User: What stands out on this target's binding face is a tryptophan, the only one there, set among phenylalanines and other greasy side chains. The target is a DUF3307 domain-containing protein from Pseudomonadota, and the binder is a 72-residue minibinder. Here are the sequences.
Target: MAESAYVLFFWLLVGHSIADYGLQTDWLEKHKQRSAWAHLPVAQRINWIFPLTAHASIHAGAVAFATGSITLGLAELSAHWLIDFAKGEGKFGFALDQFLHILCKLAWVAILFV
Starting binder: SESVKEAEKAFKDLEKAIESGDPKKMVAAIVDAQLAMAAVKDDDDEDEDEKKELQFKFKKLIMKAFKKFLSQ

The predicted pose of the binder on its target:
């Protein structure tokens, strides 16, 4: 891996960890999942969309900042949203979730340095 | 437990990588520590207070790596 690609990957990993561990409260982690709203009236059951999208947007911002690319920021928004949605639906646990997010960061590096 | 022991080992390896100043070692150790921390979170047999304590340690190590990298 070229030196500059390596530095970018470092910043993507740090940004991810800050967003997931520094900026994700327990409330946000829980309420980005559909299950957190299932016991409420029907009109409120779609509310999971807002915390999930807000969390994914923080990650998108970190990627856009580190890469200088709004396009990769939007790619991260979509990928992070889908991965976290699937994890919240019980499709996999924290280990596979984090592994998939690391793979996304590698993909963004590869796109910029290929 | 096994997951906590693996995370503590990964955190010690990350601390050594940070002190080395080698960006390649730091990146590899961050990936390992991140996955080990995730495995702790998946471990239903672990105490929630222990998980939060390890999460705090991981966050501190990430900030240490960030500061070390900036100083170089």
């Amino acid at each position: 891996m070229a030196e500059s690609a390596y530095v970018l990957f470092f910043w993507l990993l740090v940004g991810h960890s800050i967003a997931d561990y520094g900026l994700q409260t327990d409330w946000l982690e829980k309420h980005k999942q559909r299950s957190a709203w299932a016991h409420l009236p029907v009109a409120q059951r779609i509310n999971w969309i807002f915390p999930l999208t807000a969390h994914a947007s923080i990650h998108a911002g970190a990627v856009a900042f580190a890469t200088g690319s709004i396009t990769l920021g939007l790619a991260e928004l979509s990928a992070h949203w889908l991965i976290d949605f699937a994890k919240g639906e019980g499709k996999f646990g924290f280990a596979l979730d984090q592994f998939l997010h690391i793979l996304c960061k590698l993909a963004w590096v590869a796109i910029l340095f290929v | 437990s096994e997951s906590v022991k693996e995370a503590e080992k990964a955190f010690k390896d990350l601390e050594k990588a940070i002190e080395s100043g080698d960006p390649k070692k730091m990146v590899a150790a961050i990936v390992d520590a991140q996955l080990a921390m995730a495995a702790v979170k998946d471990d239903d047999d672990e105490d929630e207070d222990e998980k939060k304590e390890l999460q705090f340690k991981f966050k501190k190590l990430i900030m240490k790596a960030f500061k070390k990298f900036l100083s170089q």
How does the binder meet that tryptophan?

Expert: It is the target's W11, and binder residues F66, F69 and L70, all on helix 3, lie against it. Helix 3 also places K52 in a salt bridge with the target's D26. Helix 2 covers the rest: V27, I30 and V31 sit among the target's F9, F10 and L13, while D42 hydrogen-bonds to the backbone of the target's F94 and A95. The structures are modelled, and every verdict on binding is a prediction drawn from the modelled interface, not a measurement. The starting design is the first parent; a candidate replaces it only if predicted to bind better.

User: Does K24E compromise binding relative to the parent?

Expert: Yes, the prediction is that it compromises binding severely, so the parent stays. K24 is at the start of the binder's helix 2, against the target's Y6. With glutamate there, the model finds no dependable placement, so there are no new contacts to read. The likely problem is the reversal of charge, from positive to negative.

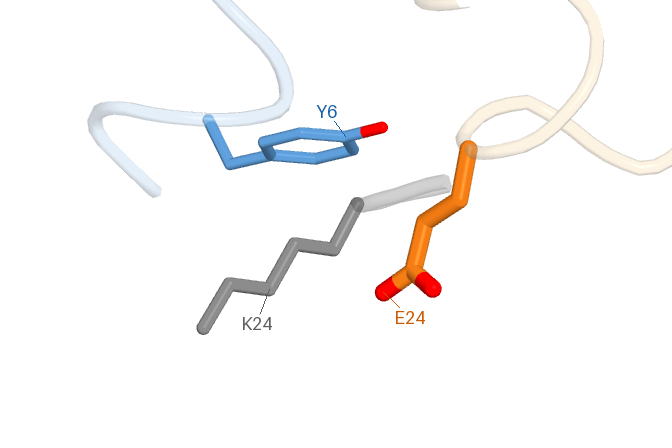
Close-up of K24E beside the target's Y6, with the old side chain in gray, the new one in orange and the target's residues in blue. The close-ups each come from a single predicted structure, whose polar contacts are dashed; the description keeps to bonds found in a majority of the models.

User: For binding to the target, is the V31Q candidate an upgrade or a downgrade?

Expert: A downgrade, and a large one by prediction; the parent is kept. V31, in the middle of helix 2, nestles against the target's F9 and L13. The glutamine version has no reliable modelled pose. A polar side chain probably suits this oily spot poorly.

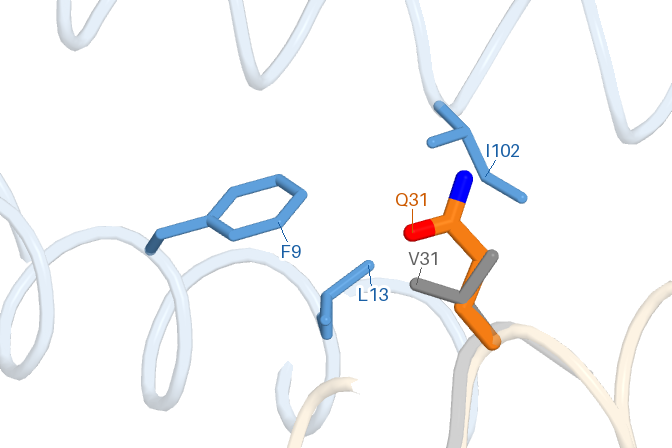
Close-up of V31Q, laid onto the earlier design's pose, with the target's F9, L13 and I102.

User: Does the A38S candidate bind the target less well than the parent?

Expert: Yes, far less well, according to the prediction, and the parent is unchanged. A38 lies further along helix 2, touching the target's F94 and Q98. Serine is nearly as small but adds a polar group, which may be unwelcome beside F94. Still, the model offers no trustworthy pose for the candidate, so the contacts can't explain so large a drop from so small a change.

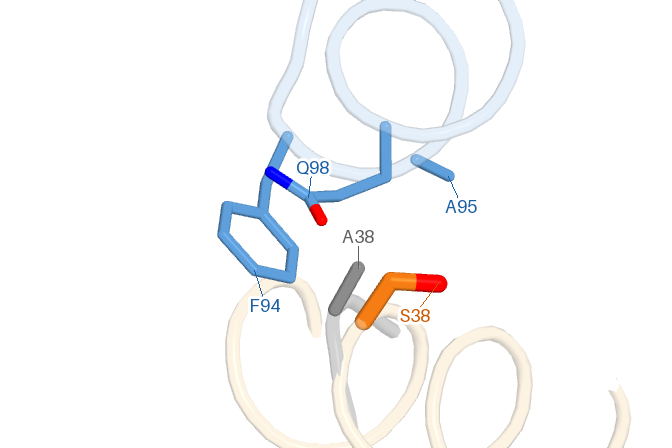
Close-up of A38S with the target's F94, A95 and Q98.

User: I wonder if you could help me understand the effect of K59L on how well the binder recognises the target.

Expert: Recognition is predicted to improve greatly, so K59L is carried forward into a new parent. On helix 3, K59 only grazes the target's Y21 and G22, whereas L59 settles against G22. Elsewhere, binder Q34 gains contact with the target's Q98, and F66 loses its contact with V14. A plausible reading is that a nonpolar side chain suits this patch better than a charged one.

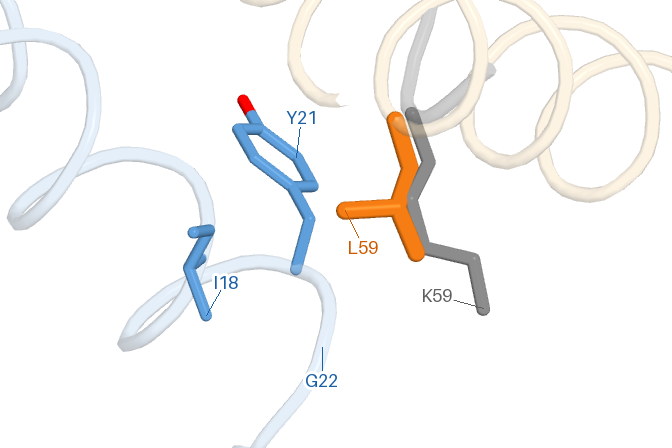
Close-up of K59L with the target's I18, Y21 and G22.

User: Now that the parent carries L59, is complex formation with the target favoured or disfavoured by K24E?

Expert: Disfavoured, again strongly, in the model's estimate; the L59 parent stands. K24 still lies against the target's Y6, and the glutamate version still lacks a convincing pose. The substitution at position 59 doesn't rescue it, which fits the idea that a negative charge is the trouble here.

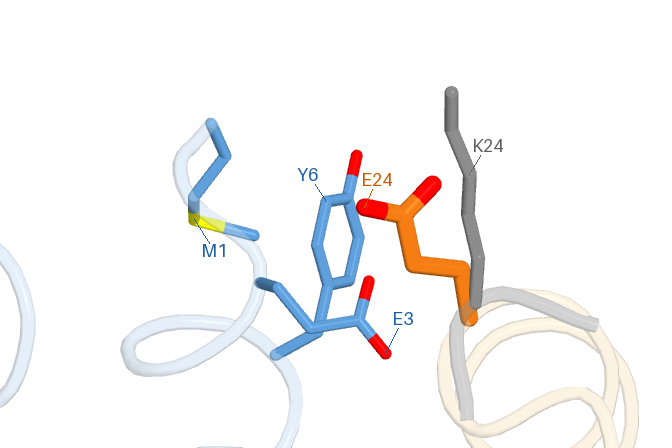
Close-up of K24E, laid onto the earlier design's pose, with the target's M1, E3 and Y6.

User: Is D42T a gain-of-affinity substitution?

Expert: No, it is predicted to reduce affinity sharply, and the parent remains. Near the end of helix 2, D42 rests on the target's G93 and F94, and its side chain hydrogen-bonds to the backbone of F94 and A95. No confident arrangement emerges with threonine. Threonine is uncharged, so it may be a poor substitute for aspartate in those hydrogen bonds.

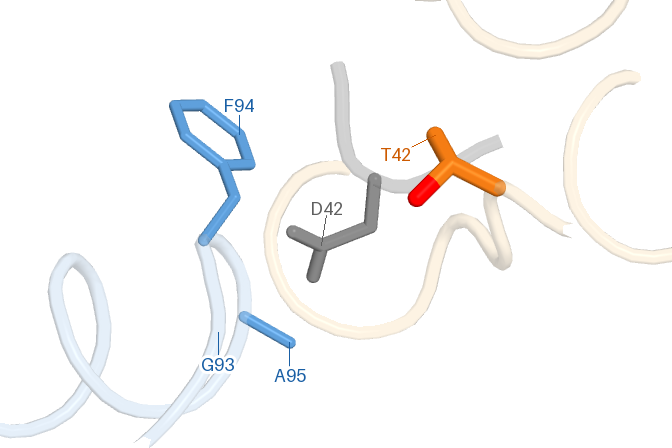
Close-up of D42T with the target's G93, F94 and A95.

User: Does F66A compromise binding relative to the parent?

Expert: No, it's a predicted improvement, and F66A joins K59L in the new parent. F66 sits on helix 3 against the target's W11, and the much smaller A66 still touches that tryptophan. Meanwhile L59 picks up contact with the target's I18. The phenylalanine's bulk seems unnecessary here, though the modest shift in contacts doesn't fully account for the gain.

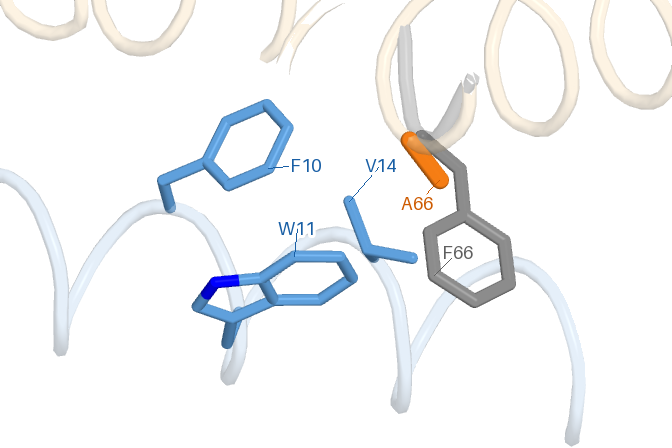
Close-up of F66A with the target's F10, W11 and V14.

User: For binding to the target, is the F69Q candidate an upgrade or a downgrade?

Expert: Neither; it is a sideways move by prediction, so the parent keeps F69. That residue, near the end of helix 3, touches the target's V7, F10 and W11. Q69 keeps F10 and W11 but gives up V7, and L59 loses G22. Apparently neither the aromatic ring nor the V7 contact is essential at this position.

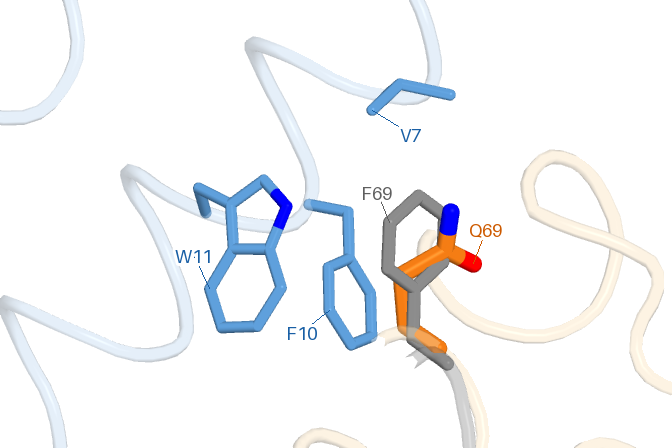
Close-up of F69Q with the target's V7, F10 and W11.

User: Does the I62L candidate bind the target less well than the parent?

Expert: Yes, the prediction is plainly less well, and I62 stays. On helix 3, both isoleucine and leucine rest against the target's V14 and S17. Around them, Q34 gains a hydrogen bond to S17, Q55 gains one to the backbone of Y21, and F58 now touches S17. In exchange, V31 loses I102, Q34 loses its packing against Q98, and M63 loses I18. The two side chains are equally greasy, so the difference in shape may be what disturbs the fit.

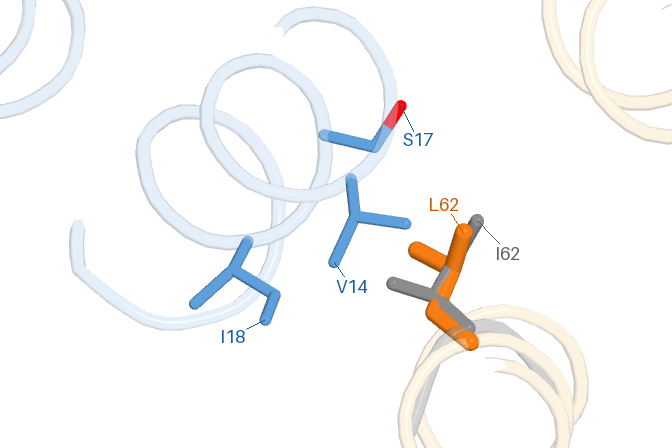
Close-up of I62L with the target's V14, S17 and I18.

User: I wonder if you could help me understand the effect of V31Y on how well the binder recognises the target.

Expert: Recognition is predicted to suffer badly, so the parent holds. In this parent V31 touches the target's F9, L13 and I102; Y31 keeps only I102. Binder V27 also loses Y6 and L13, and Q34 trades its hydrogen bond to H16 for ones to S17 and the backbone of L13. Q55 gains a hydrogen bond to the backbone of Y21. Tyrosine is probably too large for this spot, and the new hydrogen bonds don't appear to compensate.

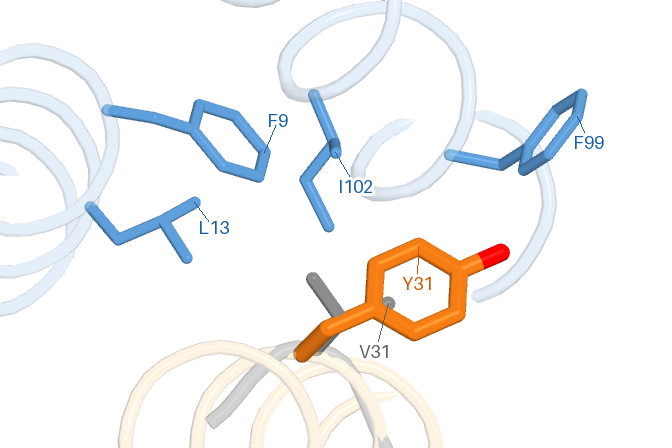
Close-up of V31Y with the target's F9, L13, F99 and I102.

User: Is complex formation with the target favoured or disfavoured by A65L?

Expert: Strongly disfavoured, the model predicts, and the parent keeps A65. This helix 3 residue touches the target's F10, and leucine does too. The losses are on helix 2: V27 and V31 both come away from L13, and Q34 no longer packs against Q98. The larger side chain may be pushing its surroundings out of place.

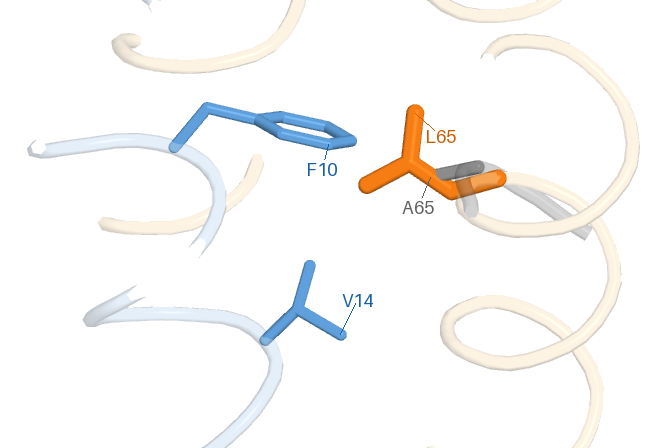
Close-up of A65L with the target's F10 and V14.

User: Is V31I a gain-of-affinity substitution?

Expert: No, affinity is predicted to be essentially unchanged, so the parent keeps V31. Isoleucine touches the same target residues as valine: F9, L13 and I102. It is only slightly larger and just as nonpolar, which probably explains why it is tolerated.

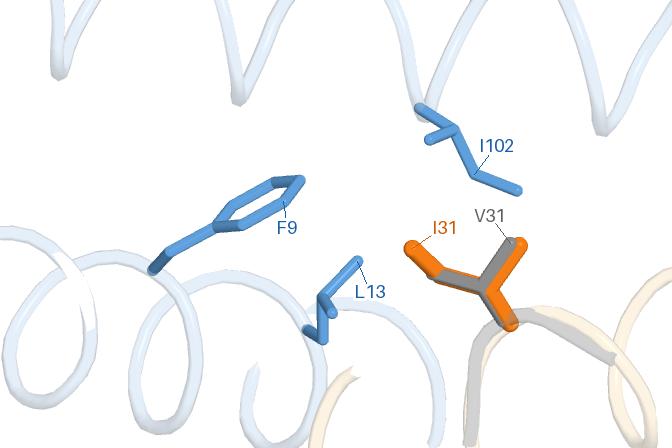
Close-up of V31I with the target's F9, L13 and I102.

User: Does I62F compromise binding relative to the parent?

Expert: Yes, severely, on the model's prediction; the parent retains I62. The isoleucine lies against the target's V14 and S17, but with phenylalanine the modelled pose can't be trusted. A bulky aromatic ring is probably too much for this position.

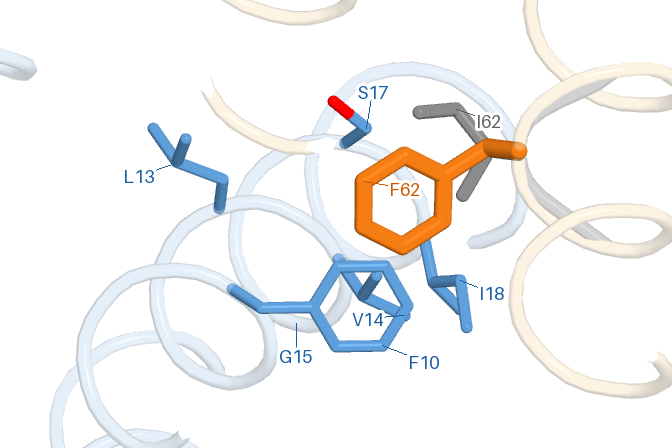
Close-up of I62F, laid onto the earlier design's pose, with the target's F10, L13, V14, G15, S17 and I18.

User: For binding to the target, is the K41Q candidate an upgrade or a downgrade?

Expert: Neither; the prediction is a sideways move, and the parent keeps K41. Toward the end of helix 2, K41 lies on the target's F94. Q41 stays there and adds both packing and a hydrogen bond to Y21, while Q34 loses its packing against Q98. The positive charge seems dispensable here, and the gain and loss may roughly cancel.

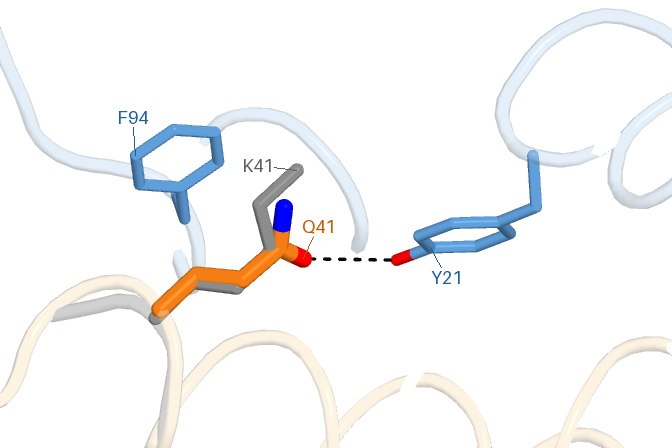
Close-up of K41Q with the target's Y21 and F94.

User: Does the A39F candidate bind the target less well than the parent?

Expert: No, just as well, by prediction, so the parent is unchanged. A39, on helix 2, has no lasting contact with the target. F39 reaches the target's A95, and neighbouring A38 now touches it as well. This extra greasy contact seems to add little, and the contacts don't show why.

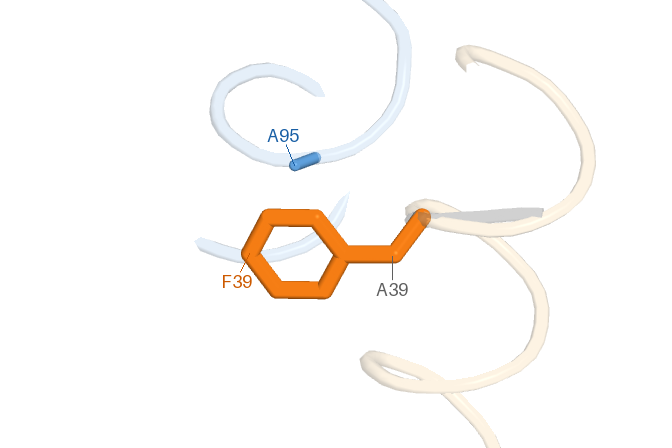
Close-up of A39F with the target's A95.

User: I wonder if you could help me understand the effect of K24Y on how well the binder recognises the target.

Expert: Recognition is predicted to suffer, clearly though not drastically, and K24 stays. Tyrosine still rests against the target's Y6. Elsewhere on helix 2, however, V27 loses L13, V31 loses I102 and Q34 loses its packing against Q98. Touching Y6 is evidently not enough; the missing positive charge may matter.

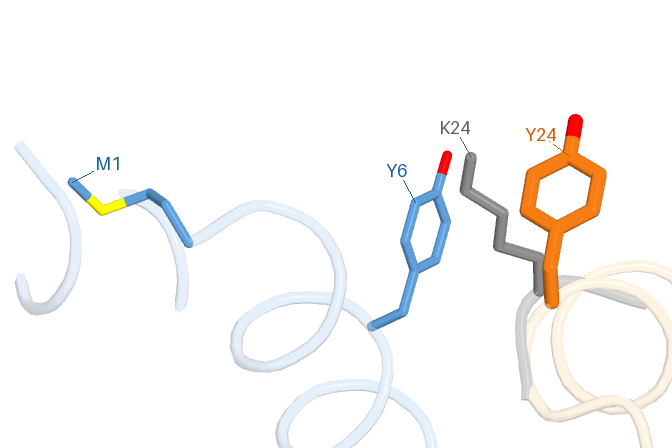
Close-up of K24Y with the target's M1 and Y6.

User: Is complex formation with the target favoured or disfavoured by F69L?

Expert: Neither; formation is predicted to be unaffected, and the parent keeps F69. Like glutamine before it, leucine holds on to the target's F10 and W11 but gives up V7. This again suggests that an aromatic ring isn't required here.

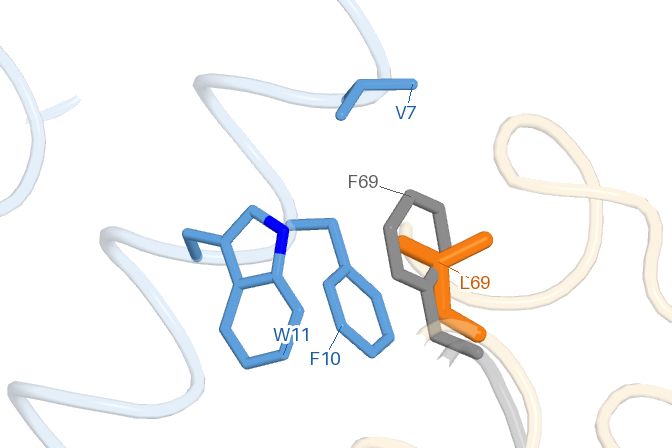
Close-up of F69L with the target's V7, F10 and W11.

User: Is P23Y a gain-of-affinity substitution?

Expert: No, affinity is predicted to stay about the same, so P23 remains in the parent. At the start of helix 2, the proline merely skims the target's E3 and Y6, while Y23 makes firmer contact with V7. Against that, V27 loses L13 and V31 loses I102. The new contact may simply offset those losses.

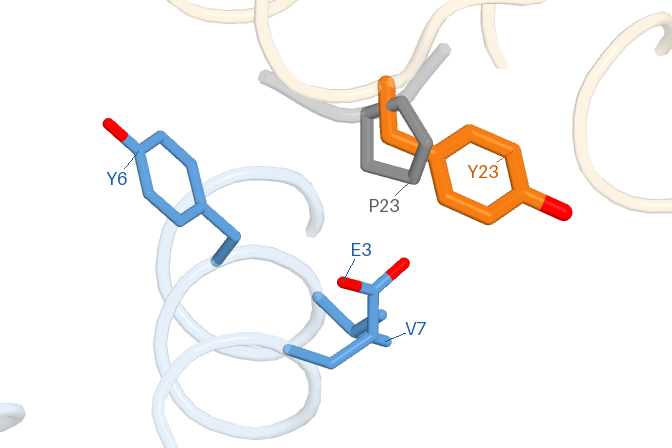
Close-up of P23Y with the target's E3, Y6 and V7.

User: Does K24R compromise binding relative to the parent?

Expert: No, it is predicted to match the parent, which therefore stays as it is. Arginine, like lysine, lies against the target's Y6. It also keeps the positive charge, the likeliest reason it is accepted.

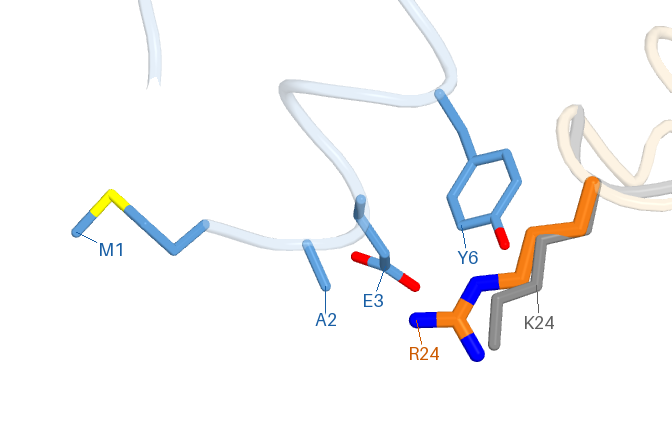
Close-up of K24R with the target's M1, A2, E3 and Y6.

User: Which design is the overall best, then?

Expert: The parent carrying K59L and F66A, predicted to bind far better than the starting design.
Final binder: SESVKEAEKAFKDLEKAIESGDPKKMVAAIVDAQLAMAAVKDDDDEDEDEKKELQFKFLKLIMKAAKKFLSQ

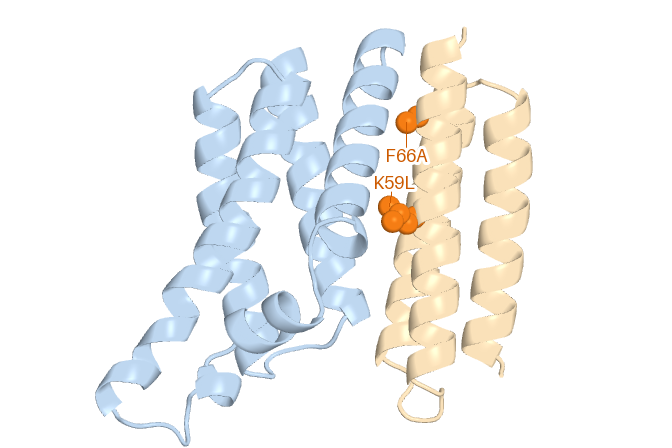
The whole final complex, with the target in pale blue, the binder in pale orange and the side chains that differ from the start shown as orange spheres.

User: So what does this target want from a binder?

Expert: The predictions favor two helices that lay a closely fitted, mostly nonpolar surface over the target's F9, F10, W11 and L13, with a few polar contacts at the edges.

On helix 2, position 31 needs a compact aliphatic side chain: valine and isoleucine serve equally, while glutamine and tyrosine fail. Position 24 wants a positive charge, as lysine or arginine; tyrosine is worse and glutamate much worse. Keep aspartate at 42 for its hydrogen bonds to the target's backbone, and alanine at 38, though only one alternative was tried at each.

On helix 3, leucine at 59 is clearly preferred to lysine, and alanine at 66 to phenylalanine, so filling more space against W11 isn't automatically better. Position 62 favors isoleucine over leucine and especially over phenylalanine, and position 65 should stay small.

Other positions are more forgiving. Position 69 accepts phenylalanine, leucine or glutamine; 41 accepts lysine or glutamine; 39 accepts alanine or phenylalanine; and 23 accepts proline or tyrosine. The K52 salt bridge with D26 and the Q34 hydrogen bonds to H16 and Q98 look useful in the model, but no substitution tested either residue.

Above all, avoid a negative charge at 24, a polar side chain at 31, and extra bulk at 31, 62 or 65. A new contact is no guarantee of a gain: several candidates made one and were still predicted to be no better, or worse, often while contacts elsewhere were lost.